Designing a minibinder against a FeoA-like protein

The target was the ferrous iron transporter FeoA-like domain-containing protein.

Target sequence: MTLRDCPRAMRVVVDGVDLDERHRFRLCEIGLAPGAGLRVVQRGAFGGRVIAFGDERVAVDGATARAVRVRFAQDEHTQDDVA

Starting binder sequence: GLPRAFREAGIDPAADVETLRAAQRGSLSELREILRRTARSLGYEPRHAVSTLVNLGDNPVEFAALVVDYAESEGYDPRAFYRALIAAVEAALR

Structure prediction before any mutation:
Amino acid sequence: MTLRDCPRAMRVVVDGVDLDERHRFRLCEIGLAPGAGLRVVQRGAFGGRVIAFGDERVAVDGATARAVRVRFAQDEHTQDDVA
Amino acid sequence: GLPRAFREAGIDPAADVETLRAAQRGSLSELREILRRTARSLGYEPRHAVSTLVNLGDNPVEFAALVVDYAESEGYDPRAFYRALIAAVEAALR
């Protein structure tokens, strides 16, 4: 899924960035690169997203949100073990 | 057309296109500085160590929407924050 599709408060990890090299480099400078953990804290009316990672807040536009692929973080699995 | 949320907040990005383009093309450090100055000009204490905006679509209306979204996420008054940001960018362009 992408950041555009990501529910609020869900912990996810960046899987890939489907942008040209110039834009990928700019996102990498802010830490938005494969392996980065983040959470969506607000969904904007135009498909933008405010994301939290570390002590940072970054607002990204809809084009960026559609280009950043994410997957669910795996650390919740141990808490969901069946009794 | 302009989103309803902009009109309800009293924001008209079409009037600020040139200034918005200058802001959206800023470096990471320039955008962080502008956001910090804007918040301080309104008497807010910045809540997070680093904040920035990323607008790859090169659309100034979408950038204005990011400014509003950011302000709302921080608990700022969106109209006041947007107008102060425009003023801060205009001052830097002189």

All structures and outcomes here were predicted computationally, and none has been tested by experiment.

1. G57Q ranked about level with the starting design, which remained the template, the best design so far and the base for further edits. The binder's loop glycine had hydrogen-bonded through its backbone to target D61. Glutamine lay against target A63 instead, an exchange with no apparent net benefit.

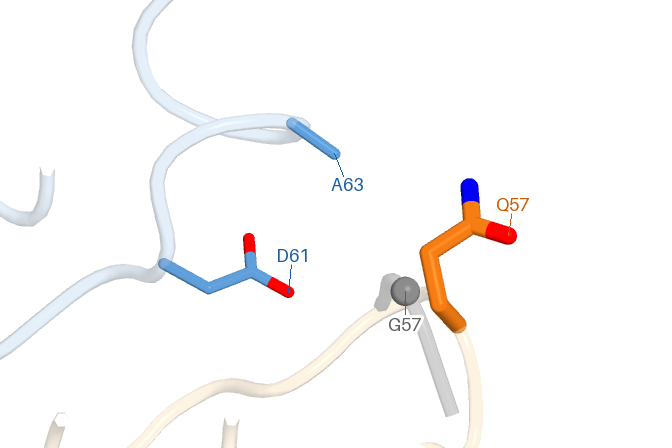
G57Q beside target D61 and A63, with the old side chain in gray, the new one in orange and target residues in blue. The close-ups each come from a single predicted structure, whose polar contacts are dashed; the text counts only contacts that most of the models share.

2. L31A left the ranking essentially unchanged and was not kept. This leucine in binder helix 3 had only grazed target R26, and alanine made no lasting contact, so there was probably little to lose.

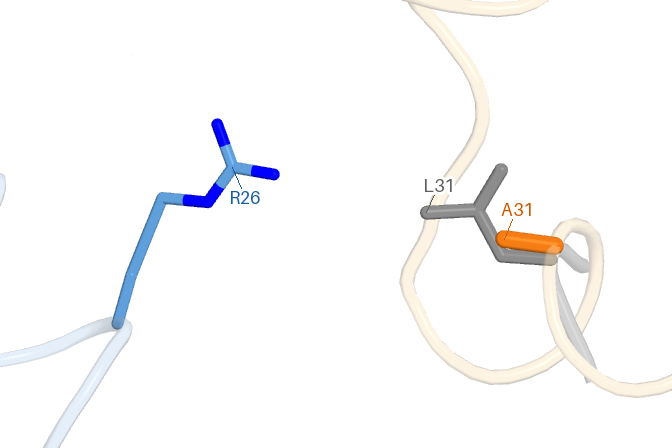
L31A with target R26.

3. V50R ranked higher and became the template. The binder's loop valine had rested against target E56 and shared a backbone hydrogen bond with target R57. Arginine gave up that bond but kept the E56 contact and added a salt bridge to it, while neighbouring binder S51 bonded to the R57 backbone. Pairing opposite charges plausibly explained the gain.

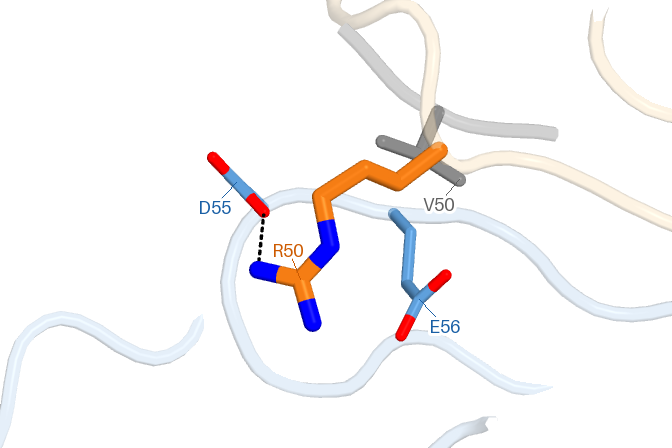
V50R with target D55 and E56.

4. With F6W, the candidate ranked much like the template and was set aside. Tryptophan in binder helix 1 leaned on target F46, which phenylalanine had only brushed. Binder E62 and Y70 lost contacts, however, perhaps cancelling any benefit from the larger ring.

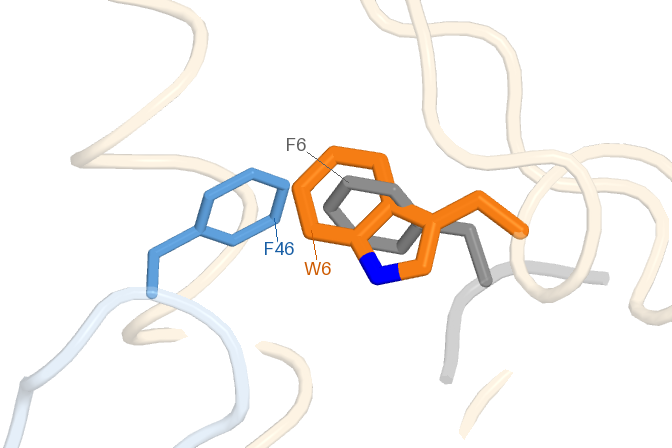
F6W with target F46.

5. V54I made no real difference to the ranking, so valine stayed. In the binder's strand, both residues formed backbone hydrogen bonds with target A59 and D61 and nestled against target L27 and V60. Isoleucine also reached target I30, to no evident advantage.

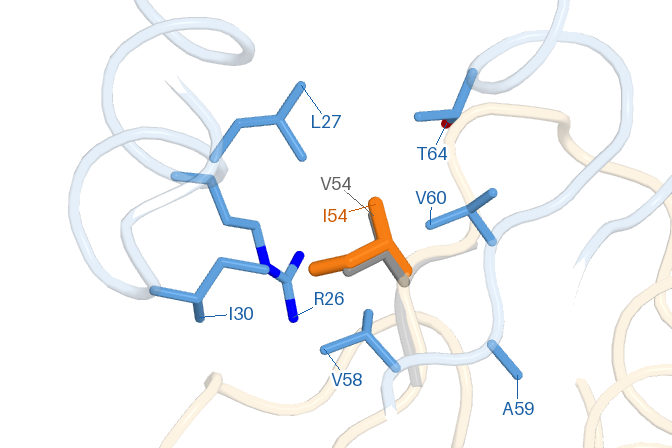
V54I among target L27, I30, A59 and V60.

6. L28F ranked alongside the template and was not adopted. Leucine in binder helix 3 already lay against target R26 and I30. Phenylalanine extended that contact to target E29, but the broader coverage did not move this candidate up.

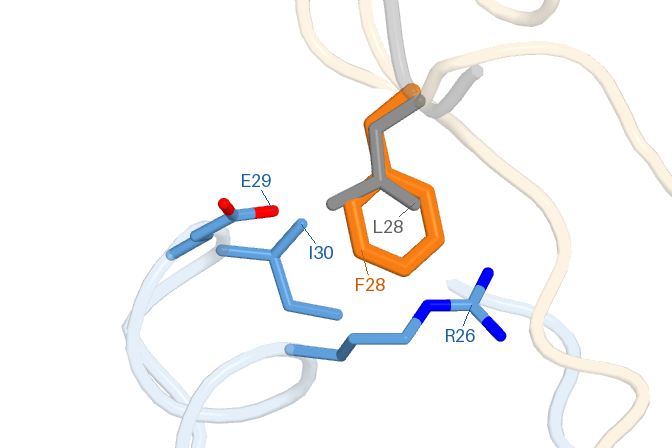
L28F with target R26, E29 and I30.

7. Y70S ranked lower and was discarded. Tyrosine in binder helix 4 had pressed against target R57, whereas serine only skimmed target A59. Binder S51 also lost its hold on R57, suggesting that the large ring had helped support this part of the interface.

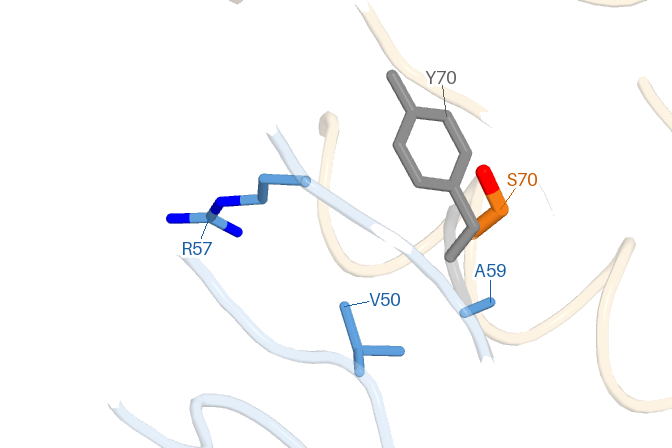
Y70S with target V50, R57 and A59.

8. The pair R32V/D69L ranked about the same, leaving the template in place. Valine in binder helix 3 removed a salt bridge to target E56. In helix 4, leucine settled against target Q42, G44, G48, R49 and V50, a region that aspartate had touched only lightly. Loss and gain may have balanced, but neither edit was tested alone.

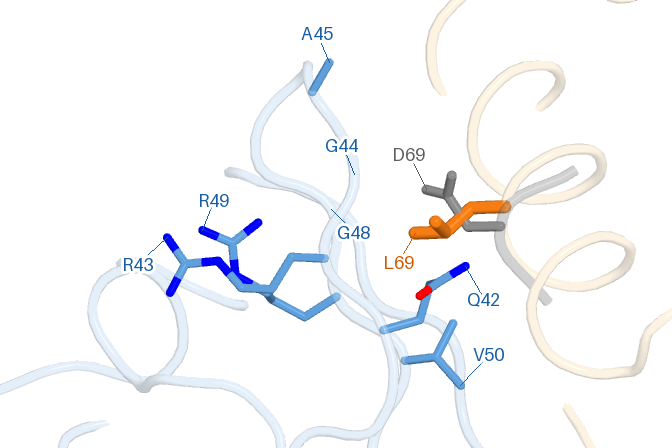
D69L with target Q42, G44, G48, R49 and V50.

9. E62Q neither raised nor lowered the rank appreciably and was dropped. Glutamate in binder helix 4 had contacted target F46 and D61, putting its negative charge near that of D61. Neutral glutamine removed the like-charge pairing but also most of the contact, which may have offset the relief.

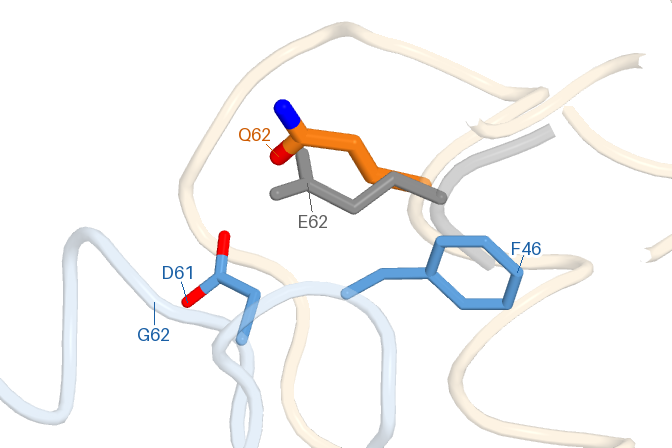
E62Q with target F46, D61 and G62.

10. V54K/S73Y ranked below the template, and neither edit was retained. Lysine preserved the binder strand's backbone bonds, but lost contact with target V60 and brought a positive charge near target R26. Tyrosine in helix 4 kept serine's contact with target V50 and added target V41 and Q42. A charge in a hydrophobic site seemed the likelier problem, although the edits were not separated.

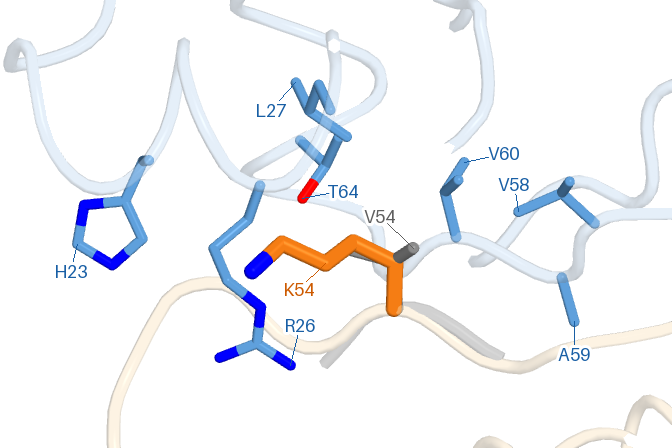
V54K among target R26, L27, A59 and V60.

11. A5I lifted the candidate higher and joined V50R in the template. Alanine in binder helix 1 had scarcely reached target A45, while isoleucine sat against it. Binder D69 and S73 also gained hydrogen bonds to target A45 and Q42, respectively. The larger hydrophobic side chain probably helped seat the binder on this patch.

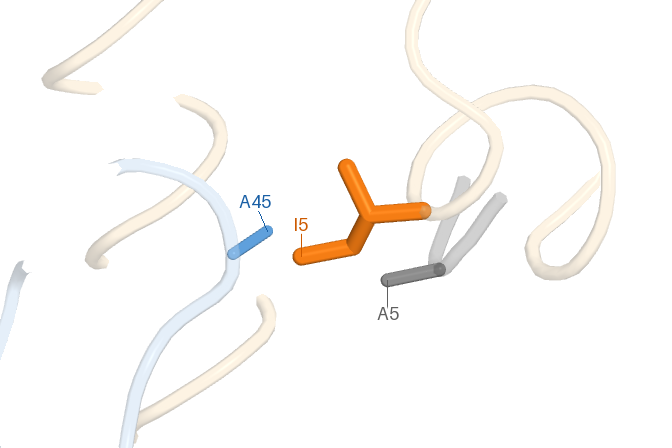
A5I with target A45.

12. L66H ranked far lower and was rejected. Leucine in binder helix 4 had covered target A59, V60 and D61, and histidine retained only D61. Its more polar, flat ring was presumably a poor substitute for an aliphatic side chain over the very segment that paired with the binder's strand.

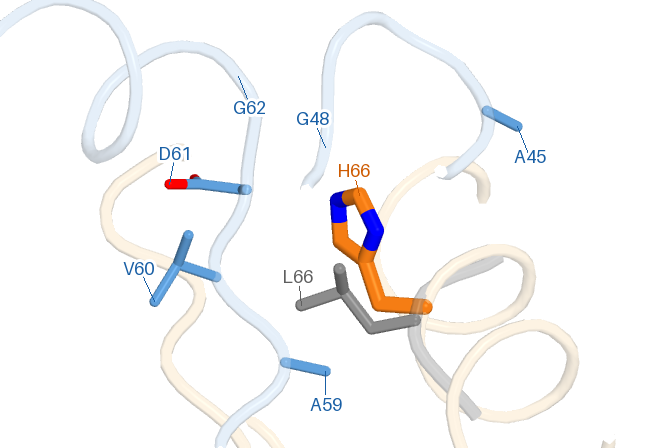
L66H with target A59, V60 and D61.

13. L28F/E72R ranked higher, and both edits entered the template. In binder helix 3, phenylalanine contacted target R26 and I30, where leucine had met E29 and I30. In helix 4, arginine only brushed target Q42, as glutamate had. L28F alone had been neutral on an earlier template, hinting at a role for E72R or for the combination, but the contacts did not settle why the pair helped.

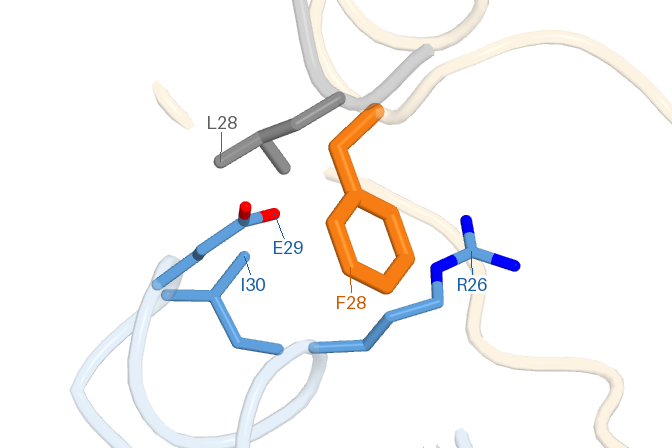
L28F with target R26, E29 and I30.

14. The candidate carrying F28I/L53Q ranked far below the template and went no further. Isoleucine in binder helix 3 still met target R26 and I30, and strand position 53 remained in marginal contact. However, binder S51 lost its grip on target R57, and binder V54 slipped off target V60. The strand may have been unsettled, though neither edit could be singled out.

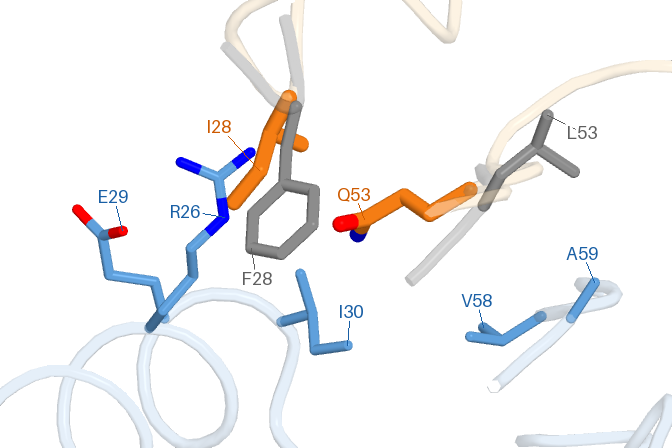
F28I/L53Q with target R26, E29, I30, V58 and A59.

15. L85F produced a near tie, and the template stood. Neither side chain in binder helix 5 made a lasting contact with the target, consistent with a position away from the interface.

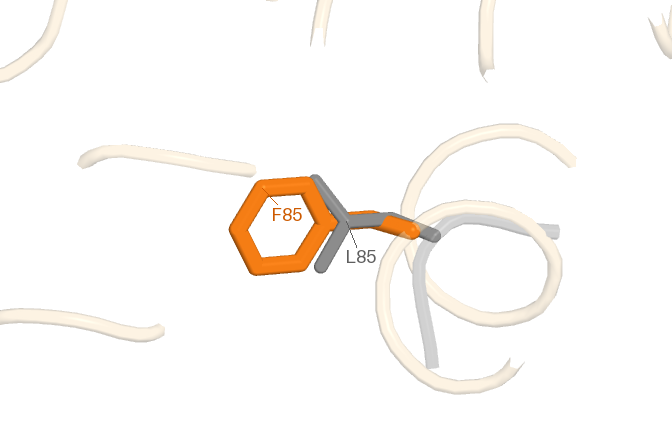
L85F, with no target residue near enough to draw.

16. For A88Q, the rank held steady and the edit was left out. Also in binder helix 5, neither alanine nor the longer, polar glutamine engaged the target. A new hydrogen bond between binder N55 and target D61 brought no evident gain.

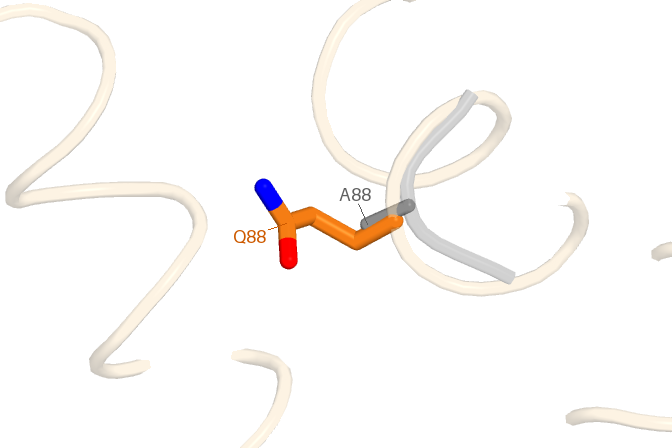
A88Q, with no target residue within drawing range.

17. V54L ranked on a par with the template, which kept its valine. Leucine maintained the binder strand's backbone bonds and its contacts with target V60 and T64, adding target R26 and L27. As with isoleucine, the site seemed to accept extra hydrophobic bulk without rewarding it.

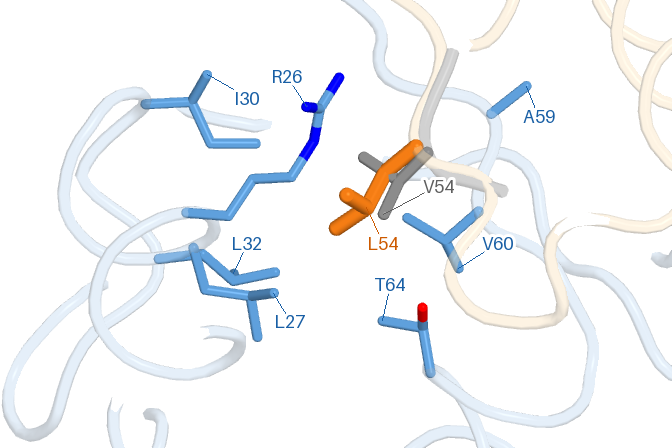
V54L among target R26, L27, A59, V60 and T64.

18. R32M/Y70E ranked far lower and was not carried forward. Arginine in binder helix 3 had lightly touched target I30, and tyrosine in helix 4 had grazed target R57 and A59. The edited binder could not be placed reliably, so its contacts offered no explanation. Losing the tyrosine may have contributed, given the result for Y70S.

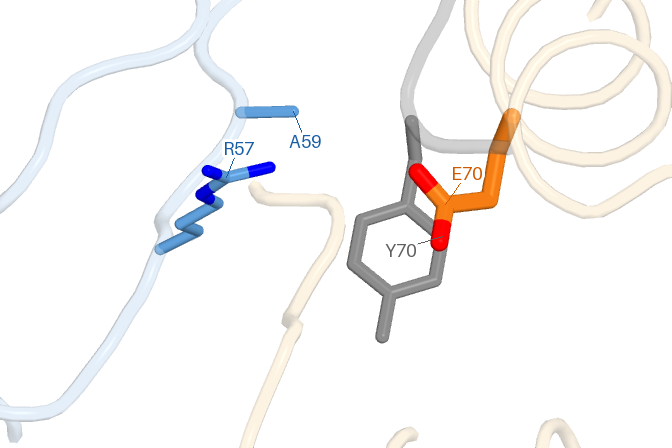
Y70E with target R57 and A59.

The best design overall was candidate 13, which carried A5I/L28F/V50R/E72R. It ranked far higher than the start, and its interface was predicted with confidence.

Final binder sequence: GLPRIFREAGIDPAADVETLRAAQRGSFSELREILRRTARSLGYEPRHARSTLVNLGDNPVEFAALVVDYARSEGYDPRAFYRALIAAVEAALR

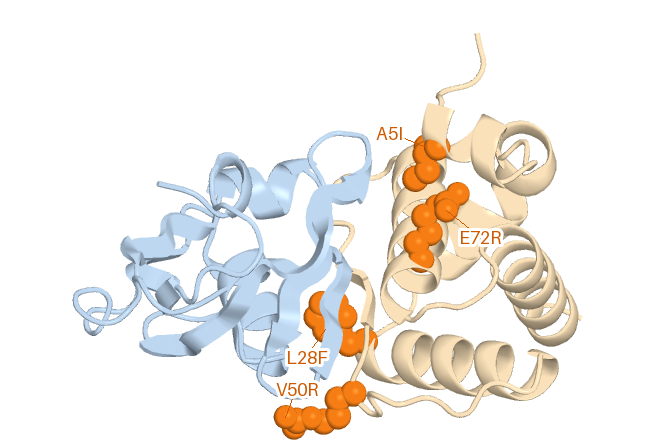
The final complex, with the target in pale blue, the binder in pale orange and side chains that differ from the start as orange spheres.

The predictions favored a binder strand whose T52 and V54 paired, backbone to backbone, with target R57, A59 and D61. Valine, isoleucine and leucine served about equally at binder position 54, and leucine at 66 covered target A59 to D61. Around this core, they favored arginine at binder position 50 opposite target E56, isoleucine at 5 against target A45, and tyrosine at 70 near target R57. Binder F28, against target R26 and I30, was favored when introduced together with R72. Binder P3, F6, V61 and A65 supplied nonpolar surroundings for target F46.

The predictions disfavored histidine at binder position 66 and serine at 70. Paired edits also cast doubt, less conclusively, on lysine at 54, glutamine at 53 and glutamate at 70. Extra bulk at binder positions 6 and 54 added contacts without improving the rank, and the edits in helix 5 made no appreciable difference.